# Mutating a minibinder against adenosylcobinamide kinase

The target is adenosylcobinamide kinase from Paenibacillaceae.

Target sequence: MITLVTGGARSGKSRFAEQLALRISEHYSAPGYYIATAEAGDGEMAERIARHRERREQSMAGWQTIEEPYDLTGRLEEIAGTVSAEPVVLVDCLTLWLSNWLLCTEQDDPERRIEQQVSHLLAAAKELQGWLVIVTNEVGDGLVPEYPLGRMFRDLAGWMNQRMAEQADHVFLVTAGIPIELKRARYRFVAEDFCLR

Starting binder: GRRAERLEEFLDLFEELFASQDEAGRRAAIEVIDEARRFLRAEGASPEYQEFVLSYFEFAEIVAFSFDADPEELVERIRREIRRH

In silico complex, binder last:
């Protein structure tokens, strides 16, 4: 089962995704895995990231934390091949993962490389026997970036989020701390809506 | 040369500003991007080179203030890309 959790900065989406993943783990007695996509160096930001990780580990005690900025697909495959029980896997976040790849990819056809990475991730997500909760960001509602790399990121993130949402069983939009399940509320074309006679 | 030295000064400023993680730091980073644009134009850098450098500077600002990216690692990755050109 795939659940996508999206929202803006400081929307409460990560907290909601953590709460959802914990409830699934408790209800099904499922082993928990947390995958963080942030890449860390040695400076003050590394200390700030470590403090955020420590706080999260206290709230999600008993979960295995995996730091993986790049190979999400490989980590999902490892978890799927290792566990004897169906796991709960929380990924935070997909848009930072995309940015890691965009900065890593050489100029030779970076969009195609990233599209392949997203396709591989989707395939691994579909094969996982368990619960996958993925945090991503809403993009494209702000000012259009002035330069090409920012525009490429915005376009790829939008495309990626649509591909993930299409395959997800549940999609939550979190705004002002309030989660809304979008697939339950989505419009489906029905003739009555545009048959005016 | 002078261009390379000035670009390194911009990158050092970004590392400091990205670490602030507040609105004042973000505004200052945007001002530094504007200063870099003015510098590259005044130095006579090609429009293509200006776009290349400023594209990476803007993207770094977006990443630094939208996600929990390490400012030192982010700036080093940007430095490598700029140096290859």
């Amino acid at each position: 089962m795939i659940t996508l959790v999206t929202g803006g900065a400081r929307s409460g989406k990560s907290r909601f995704a953590e709460q959802l993943a914990l409830r699934i783990s408790e209800h099904y007695s499922a082993p928990g895995y947390y995958i963080a996509t942030a890449e860390a160096g040695d400076g003050e930001m590394a200390e700030r990231i470590a403090r955020h990780r420590e706080r999260r580990e206290q709230s999600m005690a008993g979960w295995q934390t995996i730091e993986e900025p790049y190979d999400l697909t490989g980590r999902l495959e490892e978890i799927a091949g290792t566990v004897s029980a169906e796991p709960v896997v929380l990924v935070d976040c997909l848009t930072l993962w995309l940015s890691n790849w965009l900065l890593c990819t050489e100029q030779d056809d970076p969009e195609r490389r990233i599209e392949q990475q997203v396709s591989h991730l989707l395939a691994a997500a579909k094969e996982l026997q368990g619960w996958l909760v993925i945090v991503t960001n809403e993009v494209g509602d702000g000012l259009v970036p002035e330069y090409p790399l920012g525009r490429m990121f915005r376009d790829l993130a939008g495309w990626m989020n649509q591909r993930m949402a299409e395959q997800a069983d549940h999609v939550f939009l979190v705004t002002a701390g309030i989660p809304i399940e979008l697939k339950r509320a989505r419009y489906r074309f029905v003739a009555e809506d545009f048959c005016l006679r | 040369g002078r261009r390379a030295e000035r670009l390194e000064e911009f990158l050092d400023l970004f590392e400091e500003l990205f670490a602030s993680q507040d609105e004042a730091g973000r505004r200052a980073a945007i001002e530094v991007i504007d200063e870099a644009r003015r510098f590259l134009r005044a130095e006579g850098a090609s429009p293509e080179y200006q776009e290349f450098v400023l594209s990476y500077f803007e993207f770094a600002e977006i990443v630094a203030f939208s996600f929990d990216a390490d400012p030192e690692e982010l700036v080093e990755r940007i430095r490598r890309e700029i140096r290859r050109h």

Every structure here is a prediction, and every outcome is inferred from those models rather than measured.

## I62V

The binder's Ile62, in helix 3, rests against target Pro145. Shortening it to valine is predicted to destabilize the complex, so the starting design remains the template. Val62 touches target Phe153 instead, and binder Ser55 loses its hydrogen bond to the backbone of target Leu149. Valine is probably too short to reach the proline.

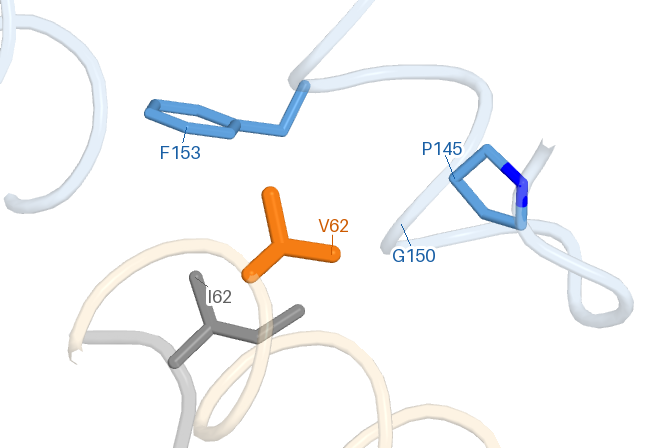
I62V near target Pro145, Gly150 and Phe153, with the old side chain gray, the new one orange and target residues blue. These views use one predicted model apiece and draw its polar contacts as dashes; the text follows the consensus of the predictions, so the two can differ.

## E73D

Glu73, in binder helix 4, lies against target Glu39. With aspartate there, the candidate scores level with the template and is set aside. Asp73 keeps the contact, with its charge close to that of Glu39. Either way, an acid faces an acid.

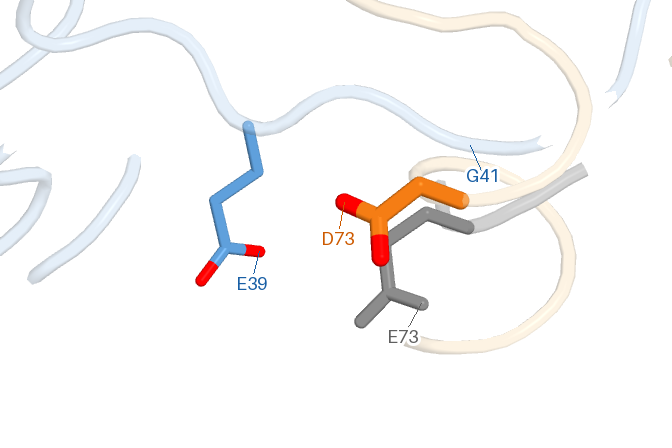
E73D with target Glu39 and Gly41.

## R37K

From binder helix 2, Arg37 forms a salt bridge with target Glu146 and a hydrogen bond to Tyr147. Lysine has no clear predicted effect, and arginine stays. Lys37 retains the salt bridge but drops the hydrogen bond, suggesting that this bond contributes little.

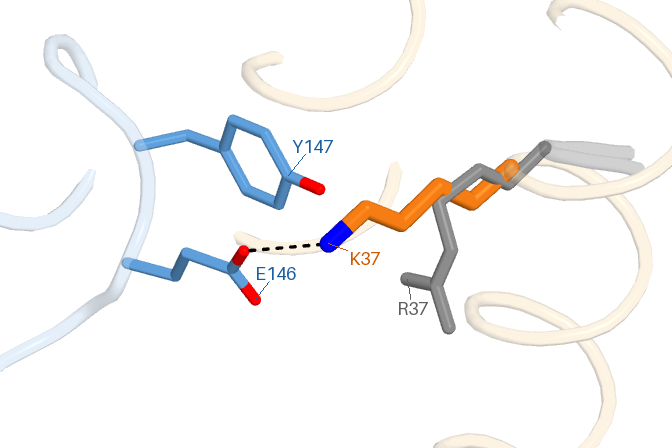
R37K beside target Glu146 and Tyr147.

## F18Y

Phe18, in binder helix 1, has no consistent contact with the target. The predicted effect of adding a hydroxyl is negative, and the mutation is dropped. Tyr18 makes no lasting contact either. Elsewhere, binder Tyr56 gains a hydrogen bond to target Glu106, while Ser55 loses its bond to target Leu149. The helices may shift slightly, but the contacts offer no clear explanation.

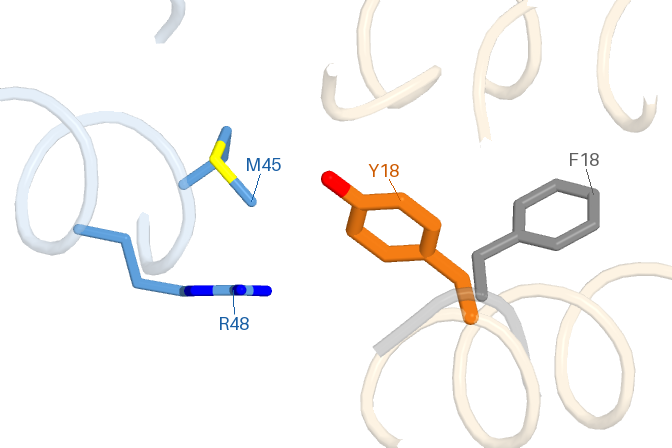
F18Y with target Met45 and Arg48, the old binder superimposed on the new pose.

## F67D

Phe67 sits in the binder loop after helix 3, against target Thr95, Asn137 and Phe153. The aspartate candidate scores about the same as the template, which is retained. Asp67 hydrogen-bonds to Thr95 and touches Leu96 and Asn137, while binder Val63 picks up Phe153. This partly polar site apparently does not need an aromatic ring.

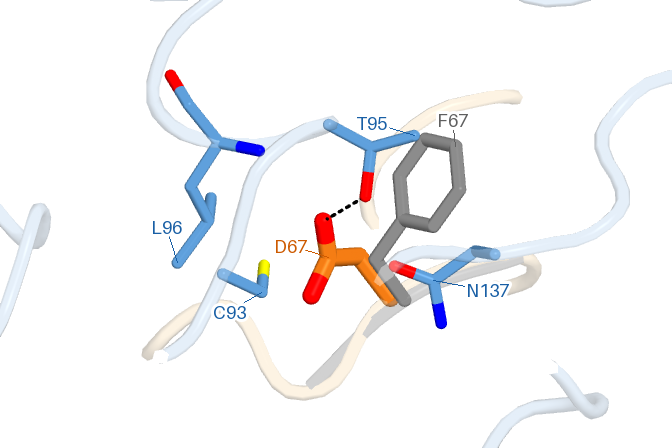
F67D among target Cys93, Thr95, Leu96 and Asn137, the old binder superimposed on the new pose.

## E81K

Glu81, late in binder helix 4, only grazes target Leu103. Reversing its charge is predicted to stabilize the complex, and this candidate becomes the template.

Lys81 lies along Leu103, hydrogen-bonds to its backbone and forms a salt bridge with target Glu106. Binder Tyr56 also gains a hydrogen bond to Glu106. Lysine likely fits because its hydrocarbon stem can cover the leucine while its amine meets a carbonyl and an acid, both poor partners for glutamate.

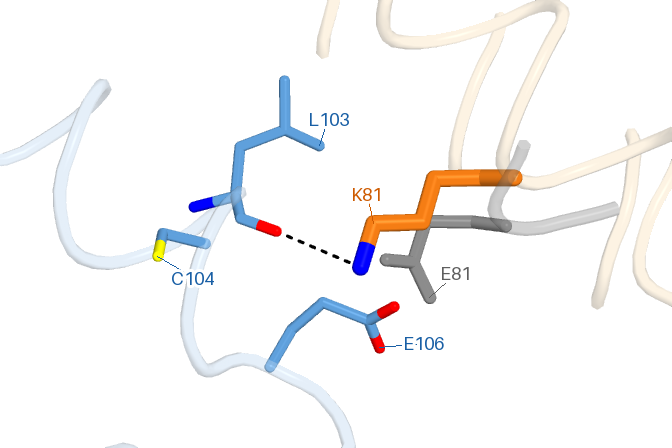
E81K next to target Leu103, Cys104 and Glu106.

## E51L/S55L/F65V

All three positions are in binder helix 3. Glu51 touches target Pro148, Ser55 brushes Tyr147, Pro148 and Leu149, and Phe65 just reaches Ala9. The candidate scores far below the template and is discarded.

No reliable pose emerges, so the new contacts are unknown. Leu55 might crowd the target, or losing Phe65 might loosen the binder's fold, but no single mutation can be blamed.

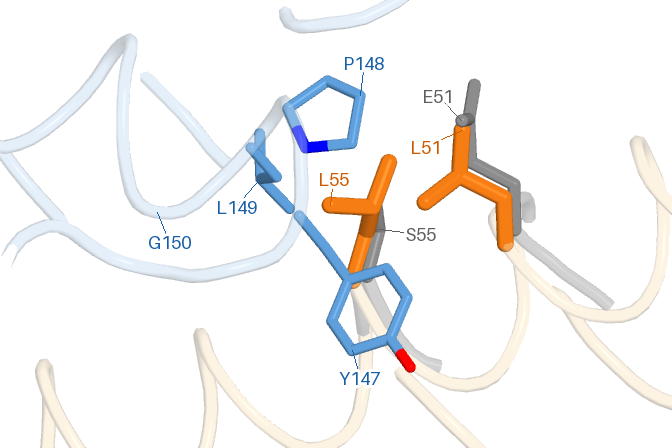
E51L and S55L near target Tyr147, Pro148, Leu149 and Gly150, the candidate superimposed on the earlier pose.

## E76D

Binder Glu76, in helix 4, holds no stable contact with the target. The predicted effect of aspartate is neutral, leaving the template unchanged. Asp76 also stays clear of the target, so shortening the acid probably has little to disturb.

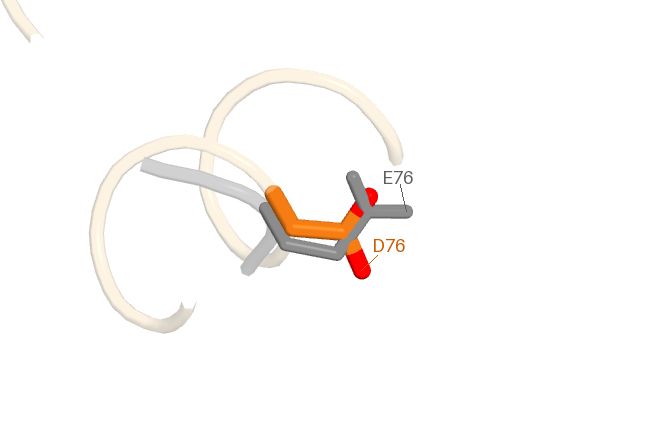
E76D, with no target residue close enough to draw.

## R77K

Arg77, in binder helix 4, forms a salt bridge with target Glu39, hydrogen-bonds to Tyr70 and Asn100, and leans on Leu103. Lysine scores alongside the template and is not adopted. It loses the bonds to Tyr70 and the Asn100 backbone but keeps the salt bridge, the Asn100 side-chain bond and the leucine contact. A long, positive side chain seems sufficient.

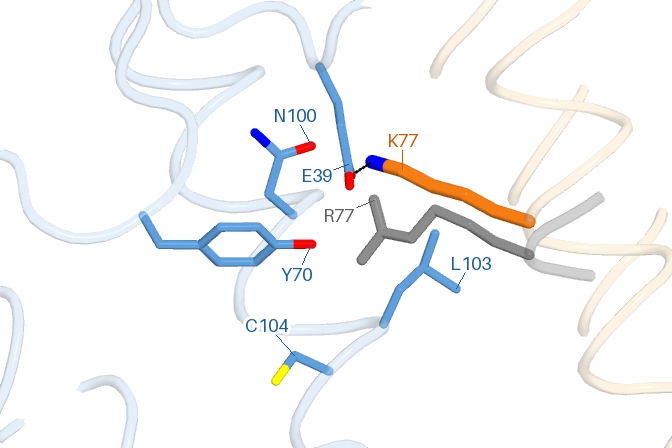
R77K with target Glu39, Tyr70, Asn100, Leu103 and Cys104.

## F67V

In the current template, the binder's Phe67 contacts target Thr95, Leu96, Asn137 and Phe153. For valine the predicted effect is positive, and the mutation joins E81K in the template.

Val67 nestles against Cys93, Thr95 and Asn137. Meanwhile, binder Ile62 reaches target Gly150 and Val63 reaches Phe153. Removing the ring may let helix 3 settle closer. Aspartate is also small but brought no gain, so being both compact and nonpolar is the likely advantage.

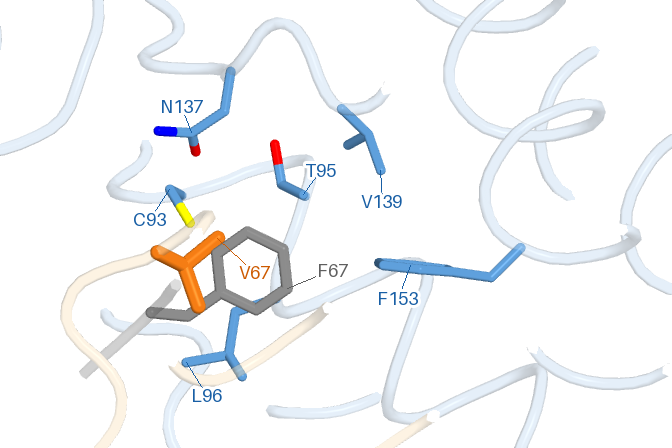
F67V among target Cys93, Thr95, Leu96, Asn137, Val139 and Phe153.

## Q21W/F59I/I62E

Binder Gln21, in a loop, makes a backbone hydrogen bond to target Arg10. In helix 3, Phe59 contacts target Ser99, Leu102, Leu103, Leu149 and Phe153, while Ile62 covers Pro145, Gly150 and Phe153. Together, the mutations are predicted to destabilize the complex severely, and none is kept.

The model cannot place this binder with confidence. Shrinking Phe59 and putting a charge on a hydrophobic patch are plausible causes, though the tryptophan could contribute too.

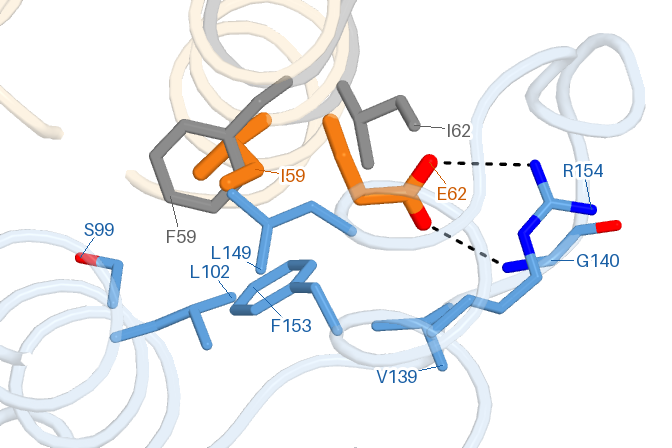
F59I and I62E with target Ser99, Leu102, Val139, Gly140, Leu149, Phe153 and Arg154.

## S66E

Ser66, at the end of binder helix 3, hydrogen-bonds through its backbone to target Asn137. Glutamate leaves the predicted stability essentially unchanged, so the template keeps serine.

Glu66 preserves that bond and adds a hydrogen bond to the backbone of target Gly140 and a salt bridge with Arg154. However, binder Arg26 now sits near Arg154 as well. That repulsion, or the cost of stripping water from the glutamate, may cancel the benefit.

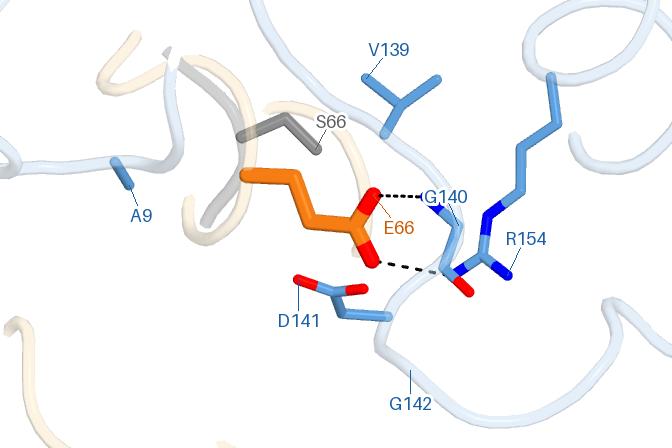
S66E near target Ala9, Val139, Gly140, Asp141, Gly142 and Arg154.

## R77K with Val67 present

Here the binder's Arg77 pairs with target Glu39, hydrogen-bonds to Asn100 and rests on Asn100 and Leu103. The lysine candidate scores neither clearly above nor below the template, and arginine remains. Lys77 maintains the salt bridge, hydrogen bond and leucine contact, again suggesting that either base serves.

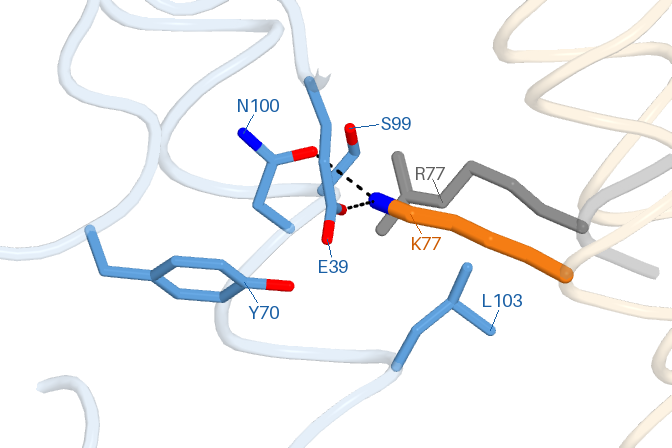
R77K with target Glu39, Tyr70, Ser99, Asn100 and Leu103.

## S55A/Y56K/S66E

Along binder helix 3, Ser55 skims target Tyr147, Pro148 and Leu149. Tyr56 lies against Leu103, Glu106 and Leu149 and hydrogen-bonds to Glu106, while the backbone of Ser66 bonds to Asn137. This combination scores above the template and replaces it.

Ala55 fits against Tyr147. Lys56 keeps the tyrosine's neighbors and forms a salt bridge with Glu106, and Glu66 again engages Gly140 and Arg154. Since S66E alone was neutral, the gain probably involves position 55 or 56, perhaps in concert with Glu66. Their shares cannot be separated.

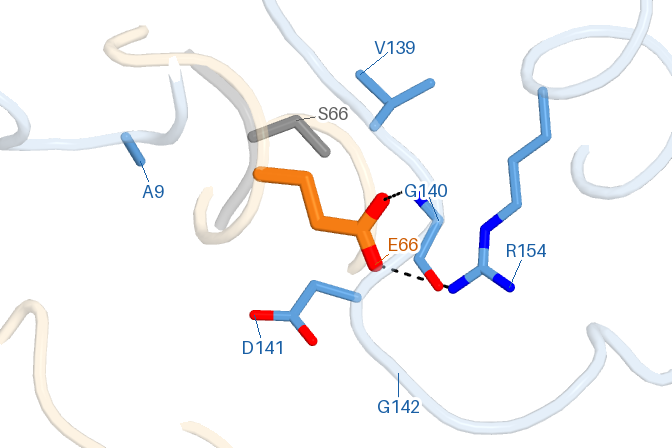
S66E with target Ala9, Val139, Gly140, Asp141, Gly142 and Arg154.

## I62A/E66K/D70S

The binder's Ile62 covers target Pro145, Gly150 and Phe153, and Glu66 engages Asn137, Gly140 and Arg154. Asp70, in the following loop, has no persistent target contact. The predicted effect is strongly negative, so the template stands.

Ala62 hardly reaches Phe153, Lys66 retains only the backbone bond to Asn137, and Ser70 stays out of contact. Lost hydrophobic cover would agree with the I62V result, and a lysine near Arg154 could add repulsion, but neither is isolated here.

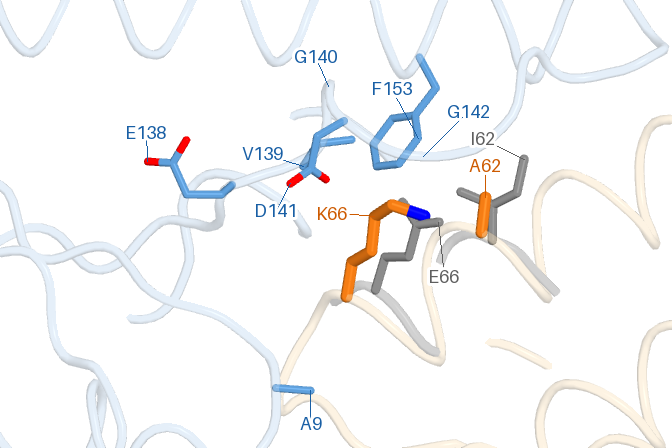
E66K and I62A with target Ala9, Glu138, Val139, Gly140, Asp141, Gly142 and Phe153.

## A69V

Ala69, in the binder loop before helix 4, lightly touches target Leu96. Valine is predicted neither to stabilize nor to destabilize the complex, and it is left out. Val69 makes fuller contact with Leu96, and binder Asp70 gains a salt bridge with target Arg48. Binder Val63 and Lys81 lose their packing against target Ser99 and Leu103 respectively, which may offset those gains.

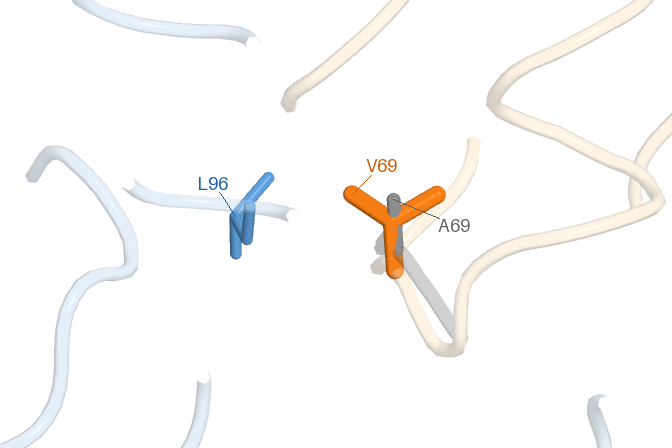
A69V beside target Leu96.

## The resulting design

The best design carries S55A/Y56K/S66E/F67V/E81K. It scores far above the starting binder, and its interface is predicted with confidence.

Final binder: GRRAERLEEFLDLFEELFASQDEAGRRAAIEVIDEARRFLRAEGASPEYQEFVLAKFEFAEIVAFEVDADPEELVERIRRKIRRH

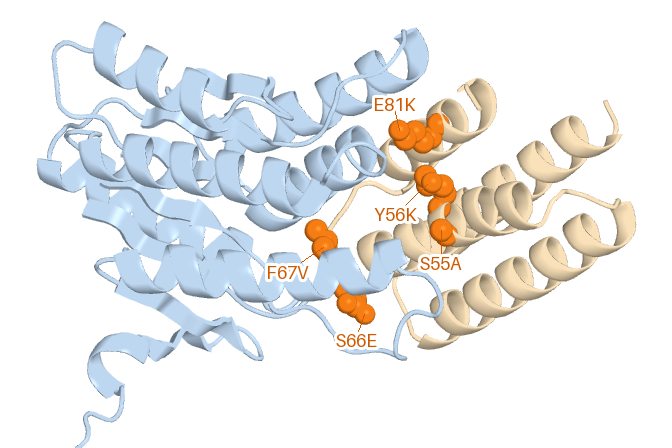
The whole final complex, with the target pale blue, the binder pale orange and side chains that differ from the start as orange spheres.

## What this target wants from a binder

The predictions favor a hydrophobic center on binder helix 3. Phe59 meets target Leu103, Leu149 and Phe153, with Val63 also on Phe153, while Ile62 spans Pro145, Gly150 and Phe153. Position 67 does best with compact, nonpolar valine near target Thr95 and Leu96. Binder Leu54, Ala55 and Glu58 line target Tyr147, with Glu58 bonding to the backbone of that loop.

Around this center, the models favor complementary charges. Lysine at binder position 81 beside target Glu106 has the clearest support, while Lys56 helps only as far as can be judged from a combination. Either arginine or lysine works at 37, facing target Glu146, and at 77, beside Asn100 and Leu103. Glu66 pairs with target Arg154 but gives no predicted gain alone.

The predictions argue against shortening Ile62, returning an acid to 81 or placing tyrosine at 18. Bulk at 55, a smaller residue at 59, a charge at 62 and lysine at 66 are also suspect, although each was tested only alongside other mutations.